User: What surface does this antibody Fv cover on its target, a bacterial YchJ-like middle NTF2-like domain-containing protein?

Target: MKISVNSLCPCGSLKKYKKCCKLFHDNIKKPSNALELMKSRFSAYAFEQSEYIIKTTHKDNPDFSTNISVWREEIEMFSKNTNFEKLEILNFEESEFEAFVTFKATLFQNNNDISFIEKSKFKKLDDIWLYVTGEFYDKDEKLLN

Starting Fv: VH: QVQLQESGPGLVKPSETLSLTCTVSGFSVTRGGWHWVRQAPGKGLEWLGVIKYLIIEHYNTPFTSRLTISVDTSKNQFSLKLSSVTAADTAVYYCARGRSSNSFHWGQGTLVTVSS VL: EIVLTQSPDFQSVTPKEKVTITCRASQSVSEYLHWYQQKPDQSPKLLIKHATTLVSGIPSRFSGSGSGTDFTLTINSLEAEDAATYYCQQYTNRQATFGQGTKLEIK

Backbone model:
């Protein structure tokens, strides 16, 4: 599924992608907090911005890979096969060096609903927010504390 | 409450394919990471591989040529196929759910014996 | 591949003693090291996650410490039911590894 840069940004800002998350993907802007980072990563998946996903992933992420070419291809295949319908922010907690964002992603692959809720952990390293890991929940599952 | 239950034949002949299924209850197999781990009699734990549906499939190096892990979304199951088995593949096989802390929530395990 | 080396491989212990088991990683795993207890014919049971966090329902005589490459599982005042094999585990670069195990036996 191919999305135009003139489409509304997948992050839910109601701005065109080219005037929203594309600025992060093109390195014109940097996310100022973990929420902005998380939204920009969702849009990056939607627009096949695999290099942005890789560069914003913390080394402690369990799926961090030194085989960059394989990792890039995996991200691209997921992006190509997935329709990124909606992003809903459910909670955001931030401290000086650590943050949590809980969100619901409405995703489809062909006719299969693969939507989920994730509580994502972020860390700030050298004034840059990075994605560390996430706990996944069913879209109907109660959130854990 | 997420529950994991292994199923499959307890006896497999040498050179054939060992096939096991893990049925997941209380959570969608399309989300998160799903692992296979085995333990030969009297031996330690050996990680086999992981699948994250449509994202990542990764196998422990000794098994890359023989092991396939797959997902059946309609049955909420994930499966293991290990080809060309020998007596060295006799083990208790566990399926497991990977949590965000990289810790495992384990199934009950099923013994598979490779014998003529 | 990150190799986890446990010490000792085996220990025969008297009830009420303090038991210490170590796990050394060949490379840093930060705090993402987990401890399991496995009794005969049972699945492994998670005791400690993130090196130090006691899992709900696990007796307080169990504790974990360490970070980076050197980790310790401690059992204060061993009980007979603690006779089991103990494993450490990490997951990085899309691979899990386990220590070789430490078997505790009651004298």
């Amino acid at each position: 599924m191919k999305i135009s840069v003139n489409s509304l940004c997948p992050c839910g800002s109601l701005k065109k992608y080219k005037k929203c998350c594309k600025l992060f993907h093109d390195n014109i802007k940097k996310p100022s907090n973990a929420l902005e980072l998380m939204k920009s990563r969702f849009s990056a998946y939607a627009f096949e911005q695999s290099e942005y996903i890789i560069k914003t992933t913390h080394k402690d992420n369990p799926d961090f890979s030194t085989n960059i070419s394989v990792w890039r291809e995996e991200i691209e295949m997921f992006s190509k096969n997935t329709n990124f319908e909606k992003l809903e922010i459910l909670n955001f907690e931030e401290s000086e060096f650590e943050a949590f964002v809980t969100f619901k992603a409405t995703l489809f692959q062909n006719n299969n609903d693969i939507s989920f809720i994730e509580k994502s952990k972020f860390k700030k390293l050298d004034d840059i927010w990075l994605y560390v890991t996430g706990e996944f929940y069913d879209k109907d599952e109660k959130l854990l504390n | 409450q997420v529950q994991l239950q292994e199923s499959g034949p307890g006896l497999v002949k040498p050179s054939e394919t060992l096939s096991l299924t893990c049925t997941v209850s209380g959570f969608s197999v399309t989300r998160g990471g799903w692992h296979w781990v085995r333990q030969a009699p009297g031996k330690g734990l050996e990680w086999l591989g992981v699948i994250k549906y449509l994202i990542i499939e990764h196998y422990n190096t000794p098994f890359t040529s023989r092991l396939t892990i797959s997902v059946d979304t309609s049955k909420n199951q994930f499966s293991l196929k290990l080809s060309s088995v020998t007596a060295a593949d006799t083990a208790v096989y566990y399926c497991a759910r990977g949590r965000s802390s990289n810790s495992f929530h384990w199934g009950q395990g099923t013994l598979v014996t490779v014998s003529s | 591949e990150i190799v986890l080396t446990q010490s000792p491989d085996f220990q025969s212990v008297t009830p009420k003693e303090k038991v210490t088991i170590t796990c050394r990683a060949s490379q840093s795993v930060s705090e993402y090291l987990h401890w399991y207890q496995q009794k005969p014919d049972q699945s492994p049971k998670l005791l400690i996650k993130h090196a130090t966090t006691l899992v709900s329902g696990i007796p307080s005589r169990f504790s974990g410490s360490g970070s980076g490459t050197d980790f310790t599982l401690t059992i204060n005042s061993l009980e007979a039911e603690d006779a089991a094999t103990y494993y450490c585990q990490q997951y990085t670069n899309r691979q899990a590894t386990f220590g070789q195990g430490t078997k505790l036996e009651i004298k």

Expert: It covers a helix, several strand residues and nearby loops, a surface mixing acidic and aromatic side chains. All structures and outcomes here are computed predictions, not measurements. Numbering runs sequentially along each chain, without an antibody scheme. Each step is compared with the reference, the best design so far.

User: So if I introduce light-chain E31→S, does binding go down?

Expert: No, predicted binding holds steady. In CDR-L1, glutamate forms a salt bridge with target K123, whereas serine makes no lasting contact. The bridge appears dispensable, and the starting design remains the reference.

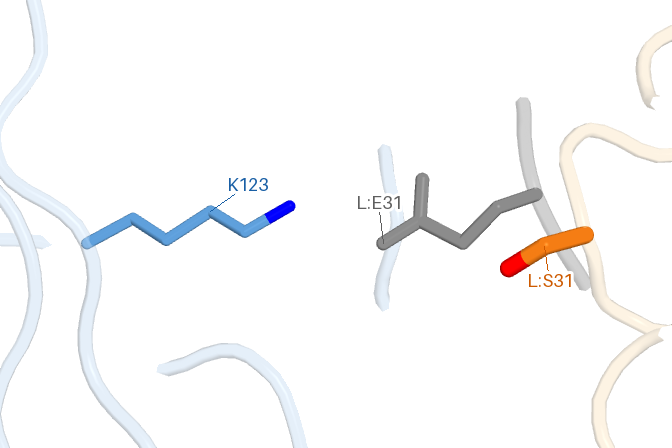
Light-chain E31→S beside target K123, with the old side chain gray, the new one orange and the target blue. The close-ups each come from a single predicted structure, whose polar contacts are dashed; the text follows the consensus of the predictions, so the two can differ.

User: Comment on whether heavy-chain R31→K favours or disfavours binding.

Expert: It is predicted to do neither. Like arginine, lysine in this CDR-H1 position hydrogen-bonds to the target's S115 backbone, rests against F116 and forms a salt bridge with D138. One long, positive side chain seems to substitute for another.

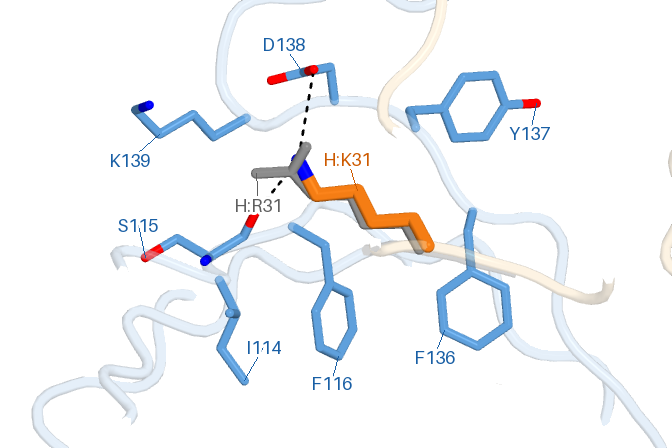
Heavy-chain R31→K with target S115, F116 and D138.

User: Does heavy-chain R31→M disrupt association with the target?

Expert: No, modelled association is essentially unaffected. Methionine gives up the hydrogen bond and salt bridge but lies against target I114 and F116, so nonpolar contact may compensate. The reference keeps arginine.

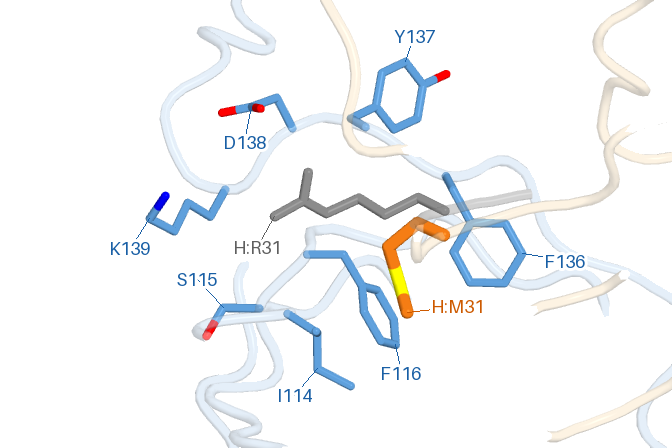
Heavy-chain R31→M with target I114, F116 and D138.

User: Is heavy-chain I56→D deleterious to binding?

Expert: Yes, it is predicted to be deleterious. The CDR-H2 isoleucine touches target D63, while aspartate sits close to target E74. Repulsion between the two negative charges is the likely cause, and isoleucine stays.

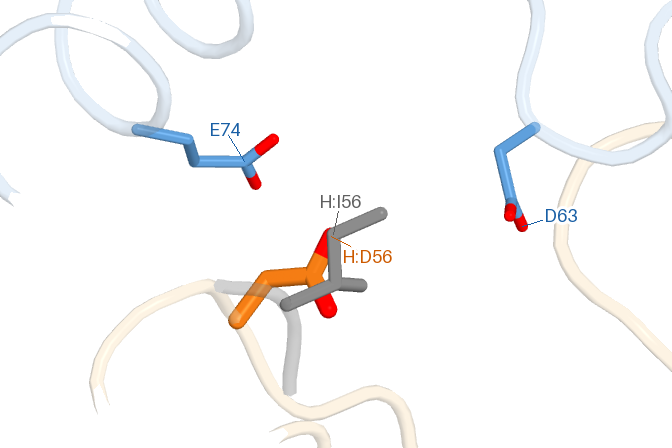
Heavy-chain I56→D with target D63 and E74.

User: For heavy-chain S100→A, indicate the direction of any change in binding.

Expert: No directional change is predicted. The CDR-H3 serine hydrogen-bonds to target T133 and E135 through its backbone, and to E135 through its hydroxyl. Alanine keeps only the T133 bond but still touches E135, suggesting that the hydroxyl is optional. The reference stands.

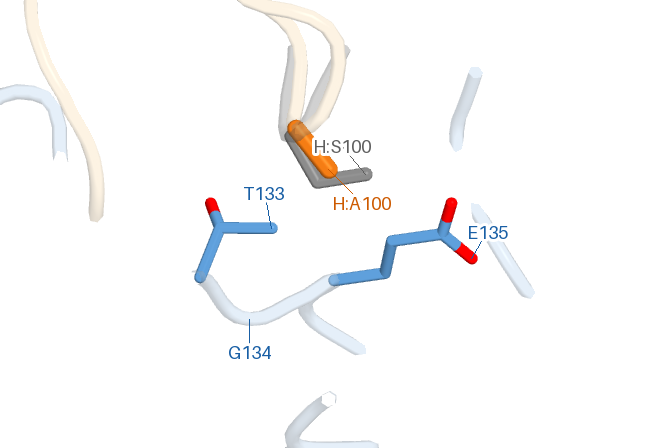
Heavy-chain S100→A with target T133, G134 and E135.

User: Is heavy-chain K52→Y with light-chain S30→D neutral as far as binding goes?

Expert: No, the pair is predicted to be highly detrimental. In the reference, the CDR-H2 lysine forms a salt bridge with target D63, and the CDR-L1 serine grazes target D60. The variant cannot be placed reliably, so its contacts are unknown. Losing the bridge or adding an acid near D60 could each hurt, and neither change is kept.

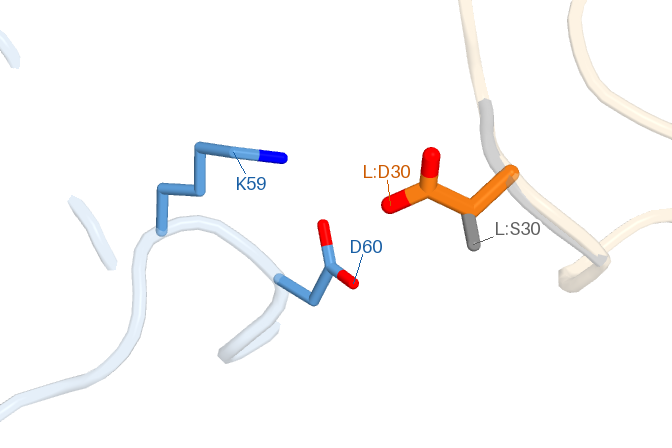
Light-chain S30→D, overlaid on the reference pose, with target K59 and D60.

User: If I introduce heavy-chain R99→F and S100→P, does binding go down?

Expert: Yes, predicted binding drops. Arginine's salt bridge to target E135 disappears, and phenylalanine finds no stable partner. Proline lies against target G134, E135 and F136 but makes none of serine's hydrogen bonds. This strand may prefer polar partners in CDR-H3, though the two effects cannot be separated. Both changes are set aside.

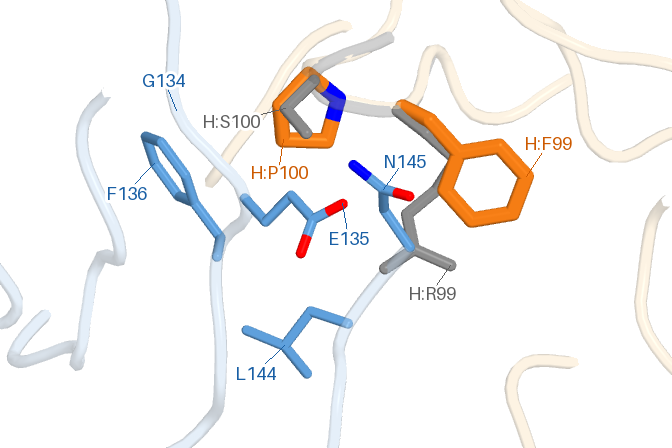
Heavy-chain R99→F and S100→P with target G134, E135 and F136, the old binder overlaid on the new pose.

User: Does heavy-chain I55→V with light-chain R94→S favour or disfavour binding?

Expert: It disfavours binding in the prediction. In CDR-H2, valine retains isoleucine's contact with target F78 and adds N81. In CDR-L3, arginine hydrogen-bonds to the backbone of target P62 and D63 and forms a salt bridge with E74, whereas serine only brushes them. The binder also shifts. Losing arginine is a plausible cause, but this step does not isolate it, and the reference stands.

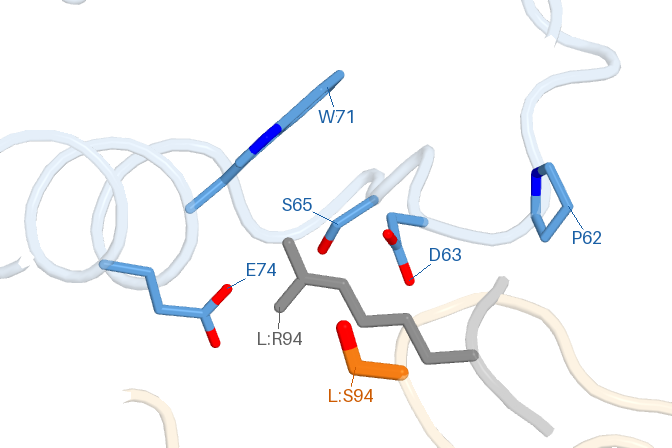
Light-chain R94→S with target P62, D63 and E74.

User: Does heavy-chain R31→E disrupt association?

Expert: Yes, modelled association is disrupted. Arginine's contacts with target S115, F116 and D138 give way to contact with I114, and the binder moves, drawing heavy-chain F27 off target F136, Y137 and D138. Since methionine is tolerated, the trouble is probably negative charge near D138 rather than the missing salt bridge. Arginine stays.

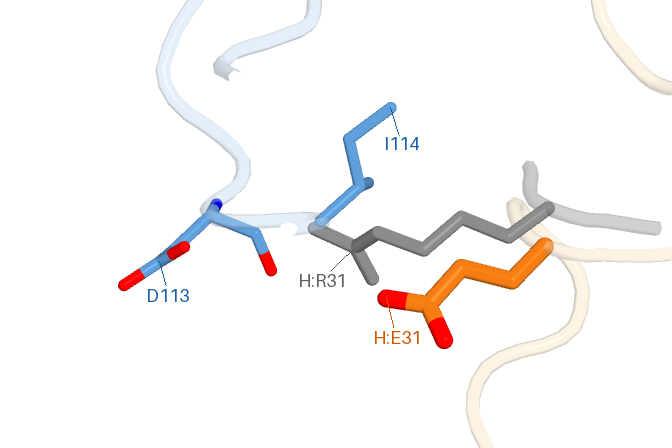
Heavy-chain R31→E with target D113 and I114, the old binder overlaid on the new pose.

User: Is heavy-chain S100→D with light-chain S30→D deleterious to binding?

Expert: Yes, severely so in the prediction. The heavy-chain serine bonds to target E135 and the light-chain serine lies near target D60, so both aspartates could face like charges. No trustworthy pose emerges to confirm this, and neither change can be blamed alone. Both serines stay.

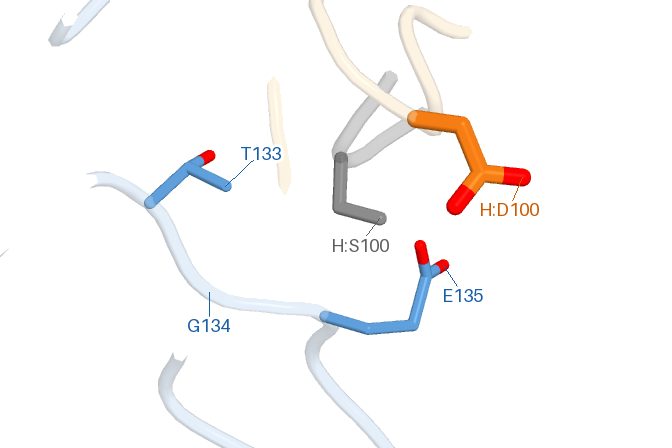
Heavy-chain S100→D, overlaid on the reference pose, with target T133, G134 and E135.

User: For light-chain R94→N, which way does binding move, if at all?

Expert: Downward: predicted binding deteriorates sharply. Arginine ties the target's P62 and D63 loop to E74 on the helix, while the variant has no dependable placement. Asparagine, like serine, is short and uncharged, and probably cannot span that acidic site. With the change made alone, the loss points to this arginine, which stays.

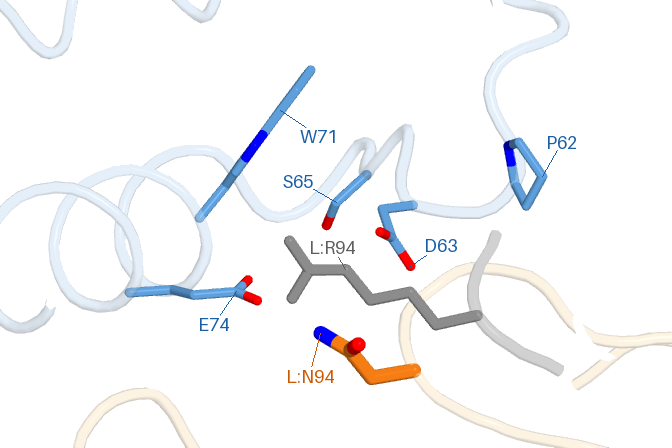
Light-chain R94→N with target P62, D63, W71 and E74.

User: Is light-chain Y32→Q a neutral change for binding?

Expert: No, it is predicted to be beneficial. Glutamine in CDR-L1 rests against target D60, as tyrosine does. Elsewhere, hydrogen bonds to target E135 and F136 and the salt bridge to K123 are lost, so the contacts do not explain the gain. This variant becomes the reference.

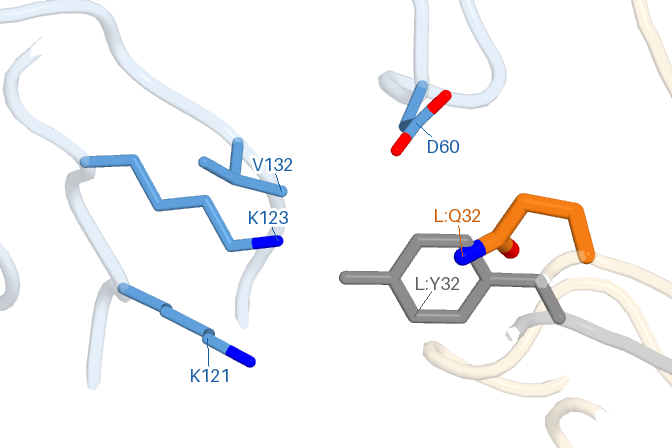
Light-chain Y32→Q with target D60, K121, K123 and V132.

User: So if I add heavy-chain E57→K and N102→Q, does binding go down?

Expert: No, predicted binding goes up. Neither residue at CDR-H2 position 57 makes a persistent target contact, and glutamine in CDR-H3 loses asparagine's hydrogen bond to the target's D60 backbone. Elsewhere, heavy-chain T30 gains contact with target I114, and heavy-chain framework T73 hydrogen-bonds to target N112. A more positive binder may suit this acidic surface, but neither change earns the credit alone. Both join the reference.

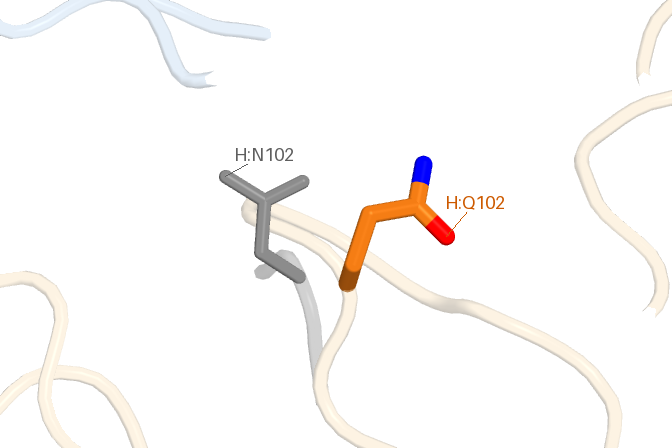
Heavy-chain N102→Q, the old binder overlaid on the new pose, with no target residue near enough to draw.

User: Comment on whether heavy-chain Y53→F favours or disfavours binding.

Expert: It favours predicted binding and is carried forward. Both CDR-H2 rings nestle against target F78, F116 and F136, with the same backbone hydrogen bond to Q109. The contacts reveal no difference, though removing a hydroxyl may make the ring easier to bury among nonpolar neighbours.

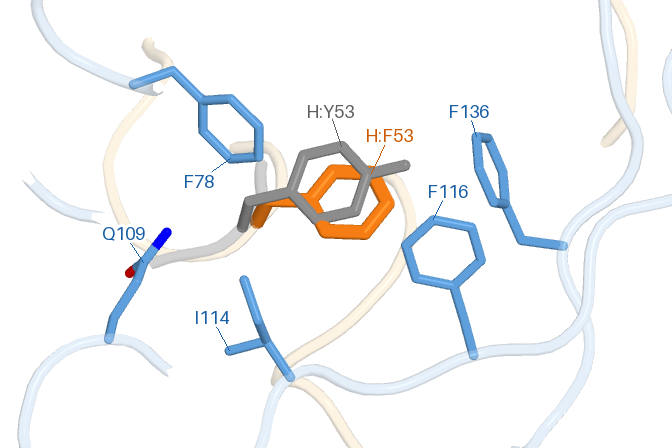
Heavy-chain Y53→F with target F78, Q109, F116 and F136.

User: Which design ranks highest overall?

Expert: The one carrying light-chain Y32→Q and heavy-chain Y53→F, E57→K and N102→Q. Its predicted binding is far better than the start's, and its interface is modelled with confidence.

Final Fv: VH: QVQLQESGPGLVKPSETLSLTCTVSGFSVTRGGWHWVRQAPGKGLEWLGVIKFLIIKHYNTPFTSRLTISVDTSKNQFSLKLSSVTAADTAVYYCARGRSSQSFHWGQGTLVTVSS VL: EIVLTQSPDFQSVTPKEKVTITCRASQSVSEQLHWYQQKPDQSPKLLIKHATTLVSGIPSRFSGSGSGTDFTLTINSLEAEDAATYYCQQYTNRQATFGQGTKLEIK

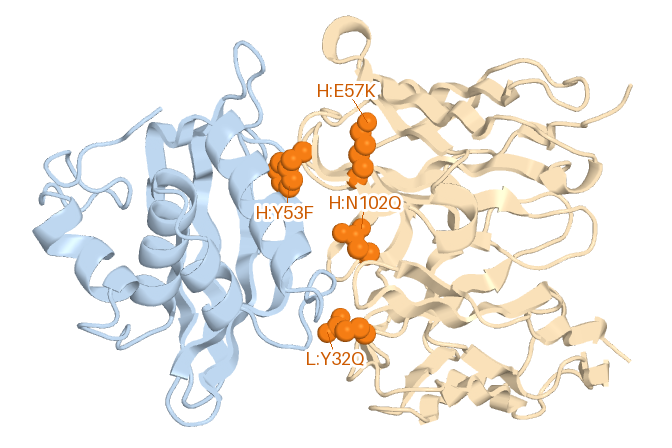
The final complex, with the target pale blue, the binder pale orange and side chains that differ from the start as orange spheres.

User: What does this target want from a binder?

Expert: The predictions favour positive side chains facing its acids: light-chain R94 at target E74, and heavy-chain K52, R99 and R31 at target D63, E135 and D138, respectively. The evidence is clearest for light-chain R94, since heavy-chain K52 and R99 change only in pairs, and heavy-chain 31 also accepts lysine or methionine.

They also favour a nonpolar CDR-H2 patch, with heavy-chain F53 among the target's phenylalanines and heavy-chain I55 and I56 against its helix. Small serine or alanine suits heavy-chain 100, glutamine suits light-chain 32, and heavy-chain K57 and Q102 help as a pair.

They argue against short, neutral replacements for light-chain R94 and against acids at heavy-chain 31 or 56. On paired evidence only, acids at heavy-chain 100 and light-chain 30 are also best avoided.